A nanobody against an ariadne-1-like ubiquitin ligase

The target was a sequence from the potential E3 ubiquitin-protein ligase ariadne-1-like of Endopterygota: SLFFIFFRYIFKKAVDILCSCRQTLMYTYVFAYYVKKNNQSVIFEDNQKDLESATECLSEYLERDITSENLADIKQKVQDKYRYCDSRRKVLLEHVHEGYEKEWWDYKE

The starting nanobody, numbered sequentially along its chain like the target, was: EVQLQASGGGLVQAGGSLRLSCAASGSVFYIGGSAWYRQSPGKERELVAKSYYMKTSYADSVKGRFTISNDAAKNTVDLQMNSLKPEDTAVYYCNARVYYRAGGYRYADDVWGQGTQVTVSS

Here is the predicted structure of the unmutated complex.
């Protein structure tokens, strides 16, 4: 039915966003390893922790058993969560870029 | 500077519901985590609900009845209060970690909102 097709698209989009977030986290952990601690890096790492927790939450929703009783609720929560994850991913990358442009980042060694 | 404006309080009958909201002002680009506290006359301020790093916790007296959430589009922190009891009567305060821009830099601060009165009648 149309409802099941639409639900499948939501889950596929959520998986794509989850993968993008994990890729972003991987790259930003490498970035953070080389950055000297300062006011901007502390804020950045707090945002990394938030995104990491959000991706773990999204992954948990995607692993839940789906029933006719909980389908609409899970769909709504998965959509809310992947929108949050994608938004936080973009903010994290924008921070890296802005800090590059404004020379906020001092690098180790 | 950054301020949190609380709203949604008022008088409600026992068993009713209220939704409290705190809206961030200024150059805020996101709210990271938040909490709600309450204080009854003659008592100490107590933590009601907290949400940081996607982990939520609630005081035992409100579990199952209250839900903390945020609205990223509006930069608000909300507390949905259901099945209200006279014992929930208090001044409610929000606290949030806000991320904002000033002088070309990014900042993070923990900011308090003004109290909002909730009164639950029998």
């Amino acid at each position: 039915s149309l409802f099941f097709i639409f639900f499948r698209y939501i889950f596929k989009k959520a998986v794509d966003i989850l993968c993008s977030c994990r890729q972003t986290l991987m790259y930003t952990y490498v970035f953070a390893y080389y950055v000297k601690k300062n006011n901007q890096s502390v804020i950045f790492e707090d945002n990394q922790k938030d995104l990491e927790s959000a991706t773990e939450c999204l992954s948990e929703y995607l692993e839940r058993d789906i029933t006719s009783e909980n389908l609409a609720d899970i769909k709504q929560k998965v959509q809310d969560k992947y929108r949050y994850c994608d938004s936080r991913r973009k903010v994290l990358l924008e921070h890296v870029h802005e800090g590059y442009e404004k020379e906020w980042w001092d690098y180790k060694e | 500077e950054v301020q949190l404006q609380a709203s949604g309080g008022g008088l409600v009958q026992a068993g009713g519901s209220l939704r409290l909201s705190c809206a961030a002002s200024g150059s805020v680009f996101y709210i990271g985590g938040s909490a709600w506290y309450r204080q009854s006359p003659g008592k100490e301020r107590e933590l009601v609900a907290k949400s940081y790093y996607m982990k939520t916790s609630y005081a035992d007296s409100v579990k199952g009845r209250f839900t903390i959430s945020n609205d990223a589009a509006k930069n608000t922190v909300d507390l949905q209060m259901n099945s209200l009891k006279p014992e929930d009567t208090a001044v409610y305060y929000c606290n949030a970690r806000v991320y904002y821009r000033a002088g070309g830099y990014r900042y993070a601060d923990d900011v308090w909102g003004q109290g909002t009165q909730v009164t639950v009648s029998s």

All structures and effects on binding were predicted by computer, and none was measured.

In the first round, the p.Arg101Gly variant was predicted to bind far worse than the baseline, which was the starting design. Arg101, in the binder's CDR3, had formed a salt bridge with target Glu98, though it also lay near the like-charged Lys102. Glycine removed the charge and probably loosened the loop, and the variant had no reliable placement on the target.

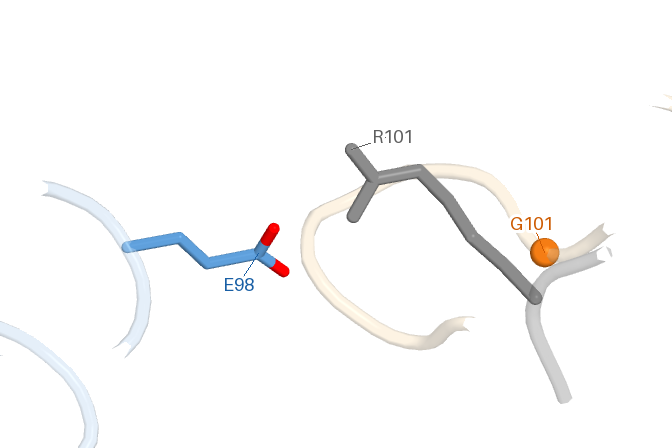
The p.Arg101Gly change is laid onto the earlier design's pose near target Glu98, with the old side chain gray, the new one orange and target residues blue. The close-ups each come from a single predicted structure, whose polar contacts are dashed; only those that persist from model to model count as bonds in the text.

The next round brought p.Tyr30Pro/p.Tyr105Asp, and predicted affinity fell sharply. Binder Tyr30, in CDR1, had rested against target Asn47 and Arg88, and Tyr105, in CDR3, against target Trp104. With both rings gone, the complex could not be modelled with confidence, and the cost could not be divided between the changes.

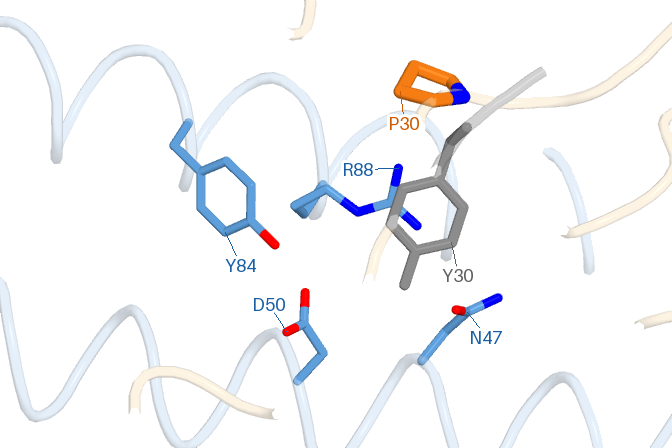
The p.Tyr30Pro change is laid onto the earlier pose beside target Asn47, Asp50, Tyr84 and Arg88.

The computed outcome for p.Tyr107Asn, against the baseline, was a large loss. Tyr107, in CDR3, had only grazed target Ile43, yet the variant found no dependable binding position. So light a contact did not explain the result; the ring may have helped shape the loop in this sequence.

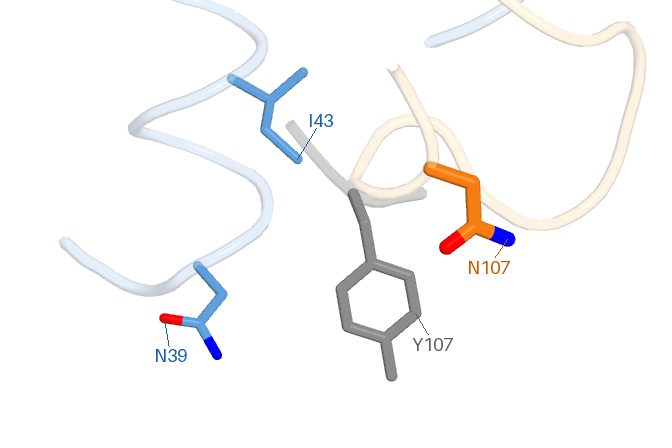
The p.Tyr107Asn change is shown with target Asn39 and Ile43.

By the model's reckoning, p.Arg101Asp/p.Tyr107Phe was a much weaker binder than the baseline, with an uncertain placement. Phenylalanine kept the ring near target Ile43, while aspartate put a negative charge where arginine had paired with target Glu98. Repulsion was a plausible cause, although neither change was tested alone.

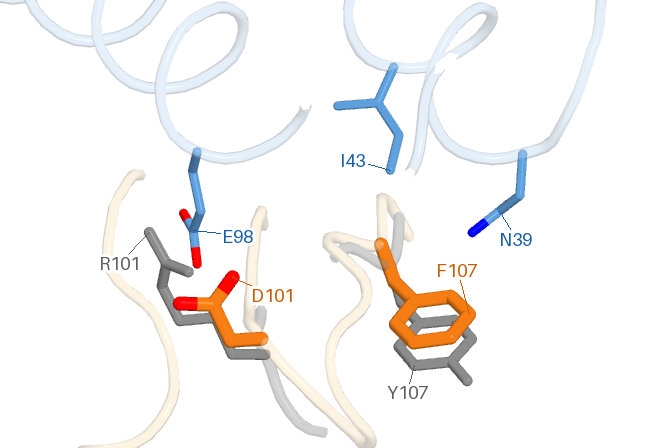
The p.Arg101Asp/p.Tyr107Phe changes are shown with target Asn39, Ile43 and Glu98.

Taken alone, p.Tyr105Asp was predicted to bind the target far worse than the baseline. A short carboxylate replaced the ring that had lain against target Trp104, and no convincing complex emerged. Aspartate may have been too short to offer anything in exchange.

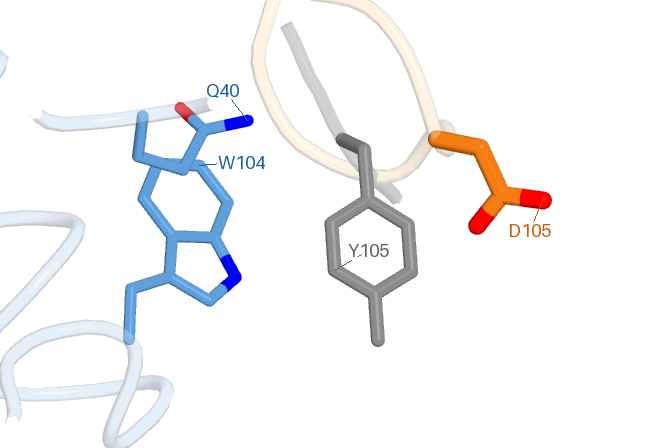
The p.Tyr105Asp change is laid onto the earlier pose near target Gln40 and Trp104.

With p.Arg101Tyr/p.Arg106Gln, modelled affinity worsened greatly. Arg106, also in CDR3, had packed against target His95 and Trp104, paired with Glu98 and hydrogen-bonded through the backbone to Gln40. Neither neutral replacement could form a salt bridge with Glu98, which may explain why the binder's position became uncertain.

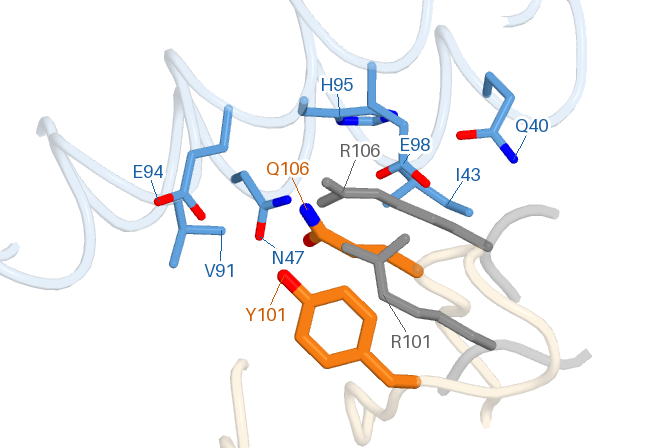
The p.Arg101Tyr/p.Arg106Gln changes are shown with target Gln40, Ile43, Asn47, Val91, Glu94, His95 and Glu98.

For p.Met54Glu, the predicted result was a heavy loss against the baseline. Met54, in CDR2, had nestled among target Ser53, Ala54, Lys81 and Tyr84. Glutamate gave no trustworthy complex despite the nearby lysine, suggesting that this patch suited a flexible nonpolar chain better than a charge that is costly to shield from water.

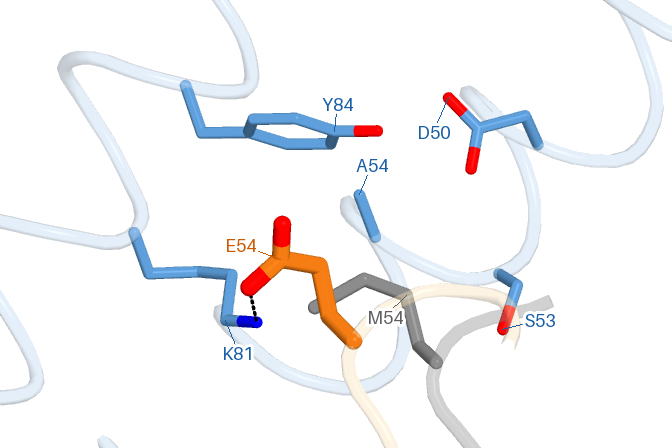
The p.Met54Glu change is shown with target Asp50, Ser53, Ala54, Lys81 and Tyr84.

The model rated p.Tyr30Lys/p.Gly104Tyr a far weaker binder than the baseline and could not place it securely. Lysine put a positive charge where the binder's ring had met target Arg88. Tyrosine added bulk at CDR3 Gly104, which had made a backbone hydrogen bond to target Lys102. Repulsion, crowding or both could have been responsible.

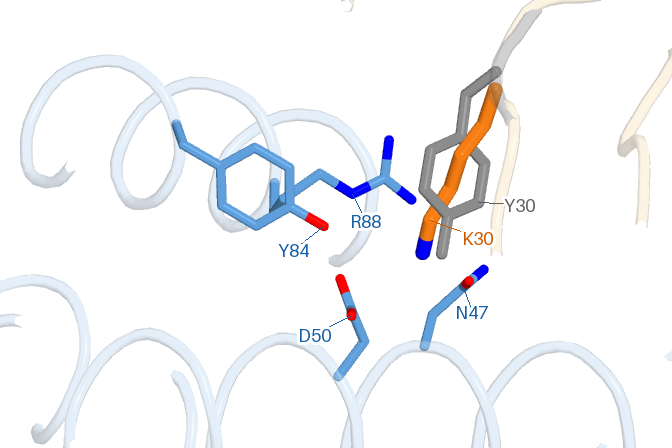
The p.Tyr30Lys change is laid onto the earlier pose beside target Asn47, Asp50, Tyr84 and Arg88.

The p.Ala108Ser variant was predicted to be a better binder than the baseline, and replaced it. In CDR3, alanine had packed against target Ile43, whereas the more polar serine only brushed it. Binder Tyr30 meanwhile gained contact with target Val91, so the benefit may have come from a small shift in how the nanobody sat.

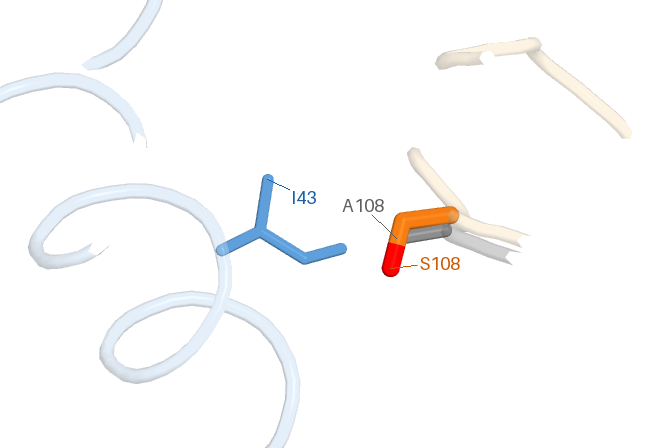
The p.Ala108Ser change is shown with target Ile43.

On this baseline, p.Tyr107Gln lowered predicted affinity steeply. Tyrosine had made only glancing contact with target Ile43, but glutamine left the binding position unresolved. As with asparagine, the direct contacts offered little explanation.

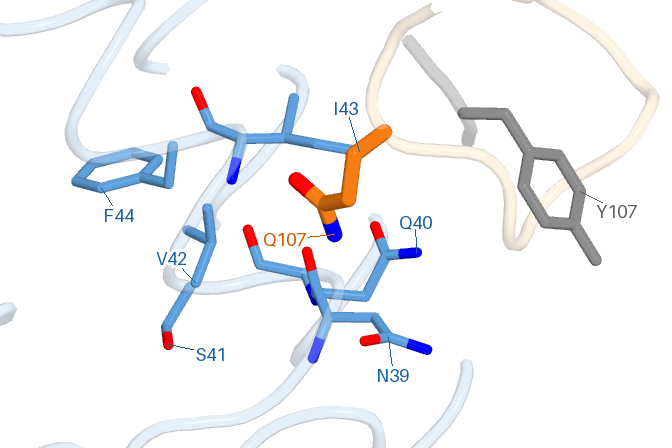
The p.Tyr107Gln change is laid onto the earlier pose beside target Asn39, Gln40, Ser41, Val42, Ile43 and Phe44.

The computed outcome for p.Tyr105Glu was a gain, and the variant became the baseline. Packing against target Trp104 gave way to a hydrogen bond with target Gln40. Glutamate is one methylene longer than aspartate and perhaps reached a partner that aspartate could not, although aspartate had been tried before Ser108 was present.

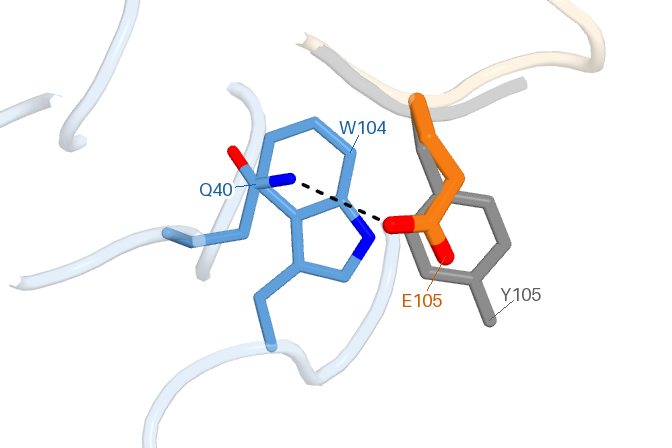
The p.Tyr105Glu change is shown with target Gln40 and Trp104.

By the model's reckoning, p.Tyr30Phe/p.Ser108Arg bound far more weakly than the baseline. Tyr30 had by then been hydrogen-bonding to target Asp50. Phenylalanine, lacking the hydroxyl, lost that bond and the packing on Asn47 and Val91, and lay against Tyr84 and Arg88. Arg108, replacing a serine that skimmed target Ile43, formed a salt bridge with target Asp46, while binder Arg97 lost its own. Binder Tyr53 also lost its packing on Asp46 and its backbone bond to target Ser53, and Glu105 gained a hydrogen bond to target Trp104. The new arginine may have displaced established contacts, but its effect was not isolated.

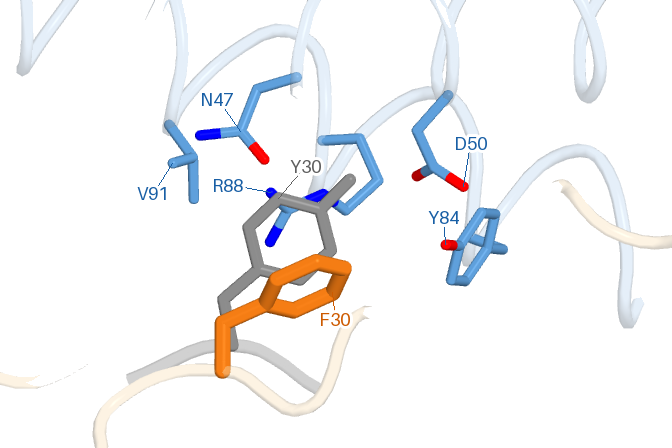
The p.Tyr30Phe change is shown with target Asn47, Asp50, Tyr84, Arg88 and Val91.

The p.Tyr30Gly variant was predicted to bind about as well as the baseline, and was not kept. Of tyrosine's contacts with target Asn47, Asp50, Arg88 and Val91, only a faint touch on Arg88 survived. Binder Tyr53 also stopped packing on Asp46, and Arg101 lost its bridge to Glu98. In apparent compensation, binder Phe29 gained a backbone hydrogen bond to Arg88 and Glu105 packed against target Trp104. The ring at position 30 thus seemed dispensable in this setting.

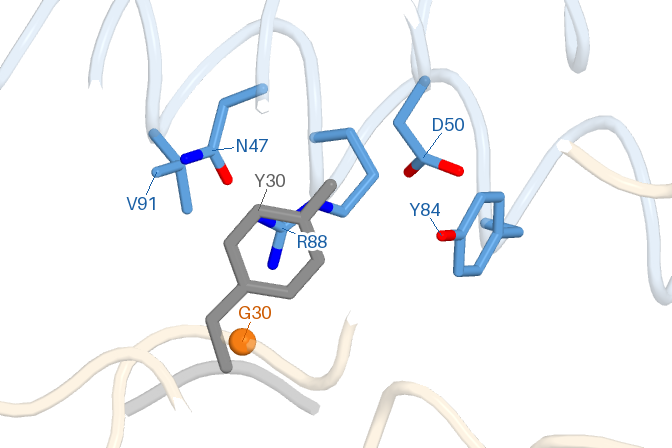
The p.Tyr30Gly change is shown with target Asn47, Asp50, Tyr84, Arg88 and Val91.

With p.Phe29Tyr/p.Arg106Thr, predicted affinity dropped far below the baseline, and no reliable complex remained. Phe29, in CDR1, had hardly met target Val91, whereas Arg106 had engaged Asn39, Gln40, His95, Glu98 and Trp104. Short, neutral threonine was the likelier cause, though the added hydroxyl at position 29 could have contributed.

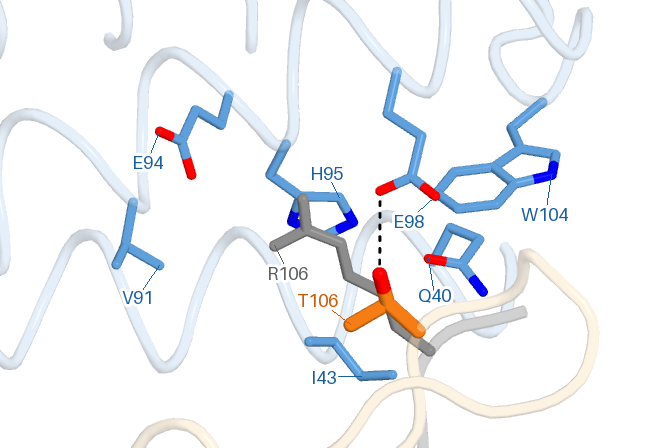
The p.Arg106Thr change is shown with target Gln40, Ile43, Val91, Glu94, His95, Glu98 and Trp104.

For p.Tyr52Val/p.Tyr107Gln, the modelled result was a gain, and both changes entered the baseline. Position 52, in CDR2, had no lasting contact with the target before or after. Tyr107 had grazed target Asn39 and Ile43, and glutamine grazed only Ile43. Elsewhere, framework Asn70 settled against target Tyr84, Arg106 gained a hydrogen bond to the backbone of target Val91, and Glu105 traded its bond to Gln40 for packing on Trp104. The same glutamine had fared badly earlier, so Val52, Glu105 or both may have let the loops accommodate it.

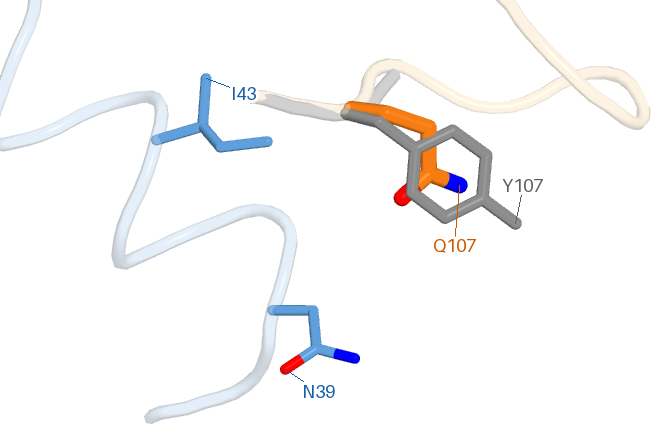
The p.Tyr107Gln change is shown with target Asn39 and Ile43.

The model judged p.Arg106Tyr a weaker binder than the baseline. Tyrosine kept the backbone bond to target Gln40 and the packing on His95 and Trp104, and added packing on Ile43. It lost the salt bridge to Glu98 and the bond to Val91, while binder Ile31 lost a backbone bond to target Arg88 and Asn70 left Tyr84. A ring could apparently supply arginine's surface without replacing its polar contacts.

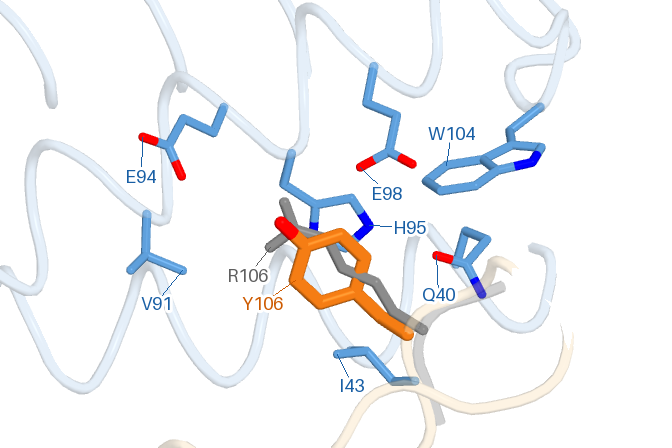
The p.Arg106Tyr change is shown with target Gln40, Ile43, Val91, Glu94, His95, Glu98 and Trp104.

The best design carried p.Tyr52Val/p.Tyr105Glu/p.Tyr107Gln/p.Ala108Ser and was predicted to bind far better than the start, with a confidently modelled interface. Its sequence was: EVQLQASGGGLVQAGGSLRLSCAASGSVFYIGGSAWYRQSPGKERELVAKSVYMKTSYADSVKGRFTISNDAAKNTVDLQMNSLKPEDTAVYYCNARVYYRAGGERQSDDVWGQGTQVTVSS

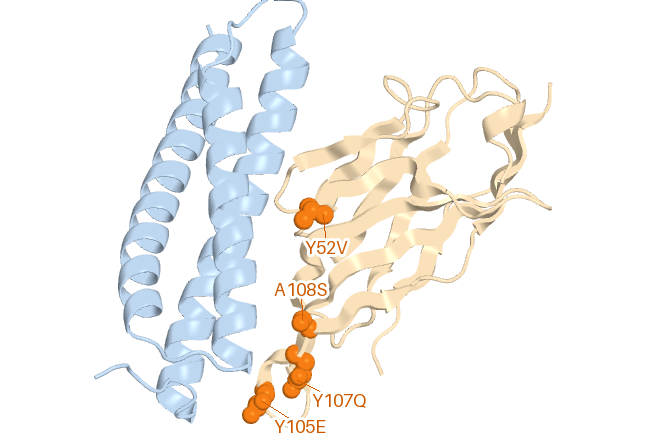
The whole final complex is shown with the target pale blue, the binder pale orange and the side chains that differ from the start as orange spheres.

The predictions favored a binder that met the target's acidic residues with arginines and laid long or aromatic side chains on the surrounding helices. Arg106 combined pairing with target Glu98 and packing on His95 and Trp104. Arg101 also faced Glu98, and every variant replacing it fared poorly, although its salt bridge was not always needed. Binder Arg97, Tyr53 and Tyr99, never varied, gathered around target Asp46, while nonpolar Met54 covered Ser53, Ala54 and Tyr84. Tyr30 spanned target Asn47, Asp50, Arg88 and Val91, though glycine was tolerated there.

Along CDR3, the predictions favored glutamate at 105, beside target Trp104, and a small serine at 108, near Ile43. Glutamine at 107 was favored only alongside Val52 and Glu105. They argued against giving up Arg101 or Arg106, placing glutamate at 54 or aspartate at 105, and, less certainly, adding bulk at 104 or an arginine at 108 that competed for target Asp46.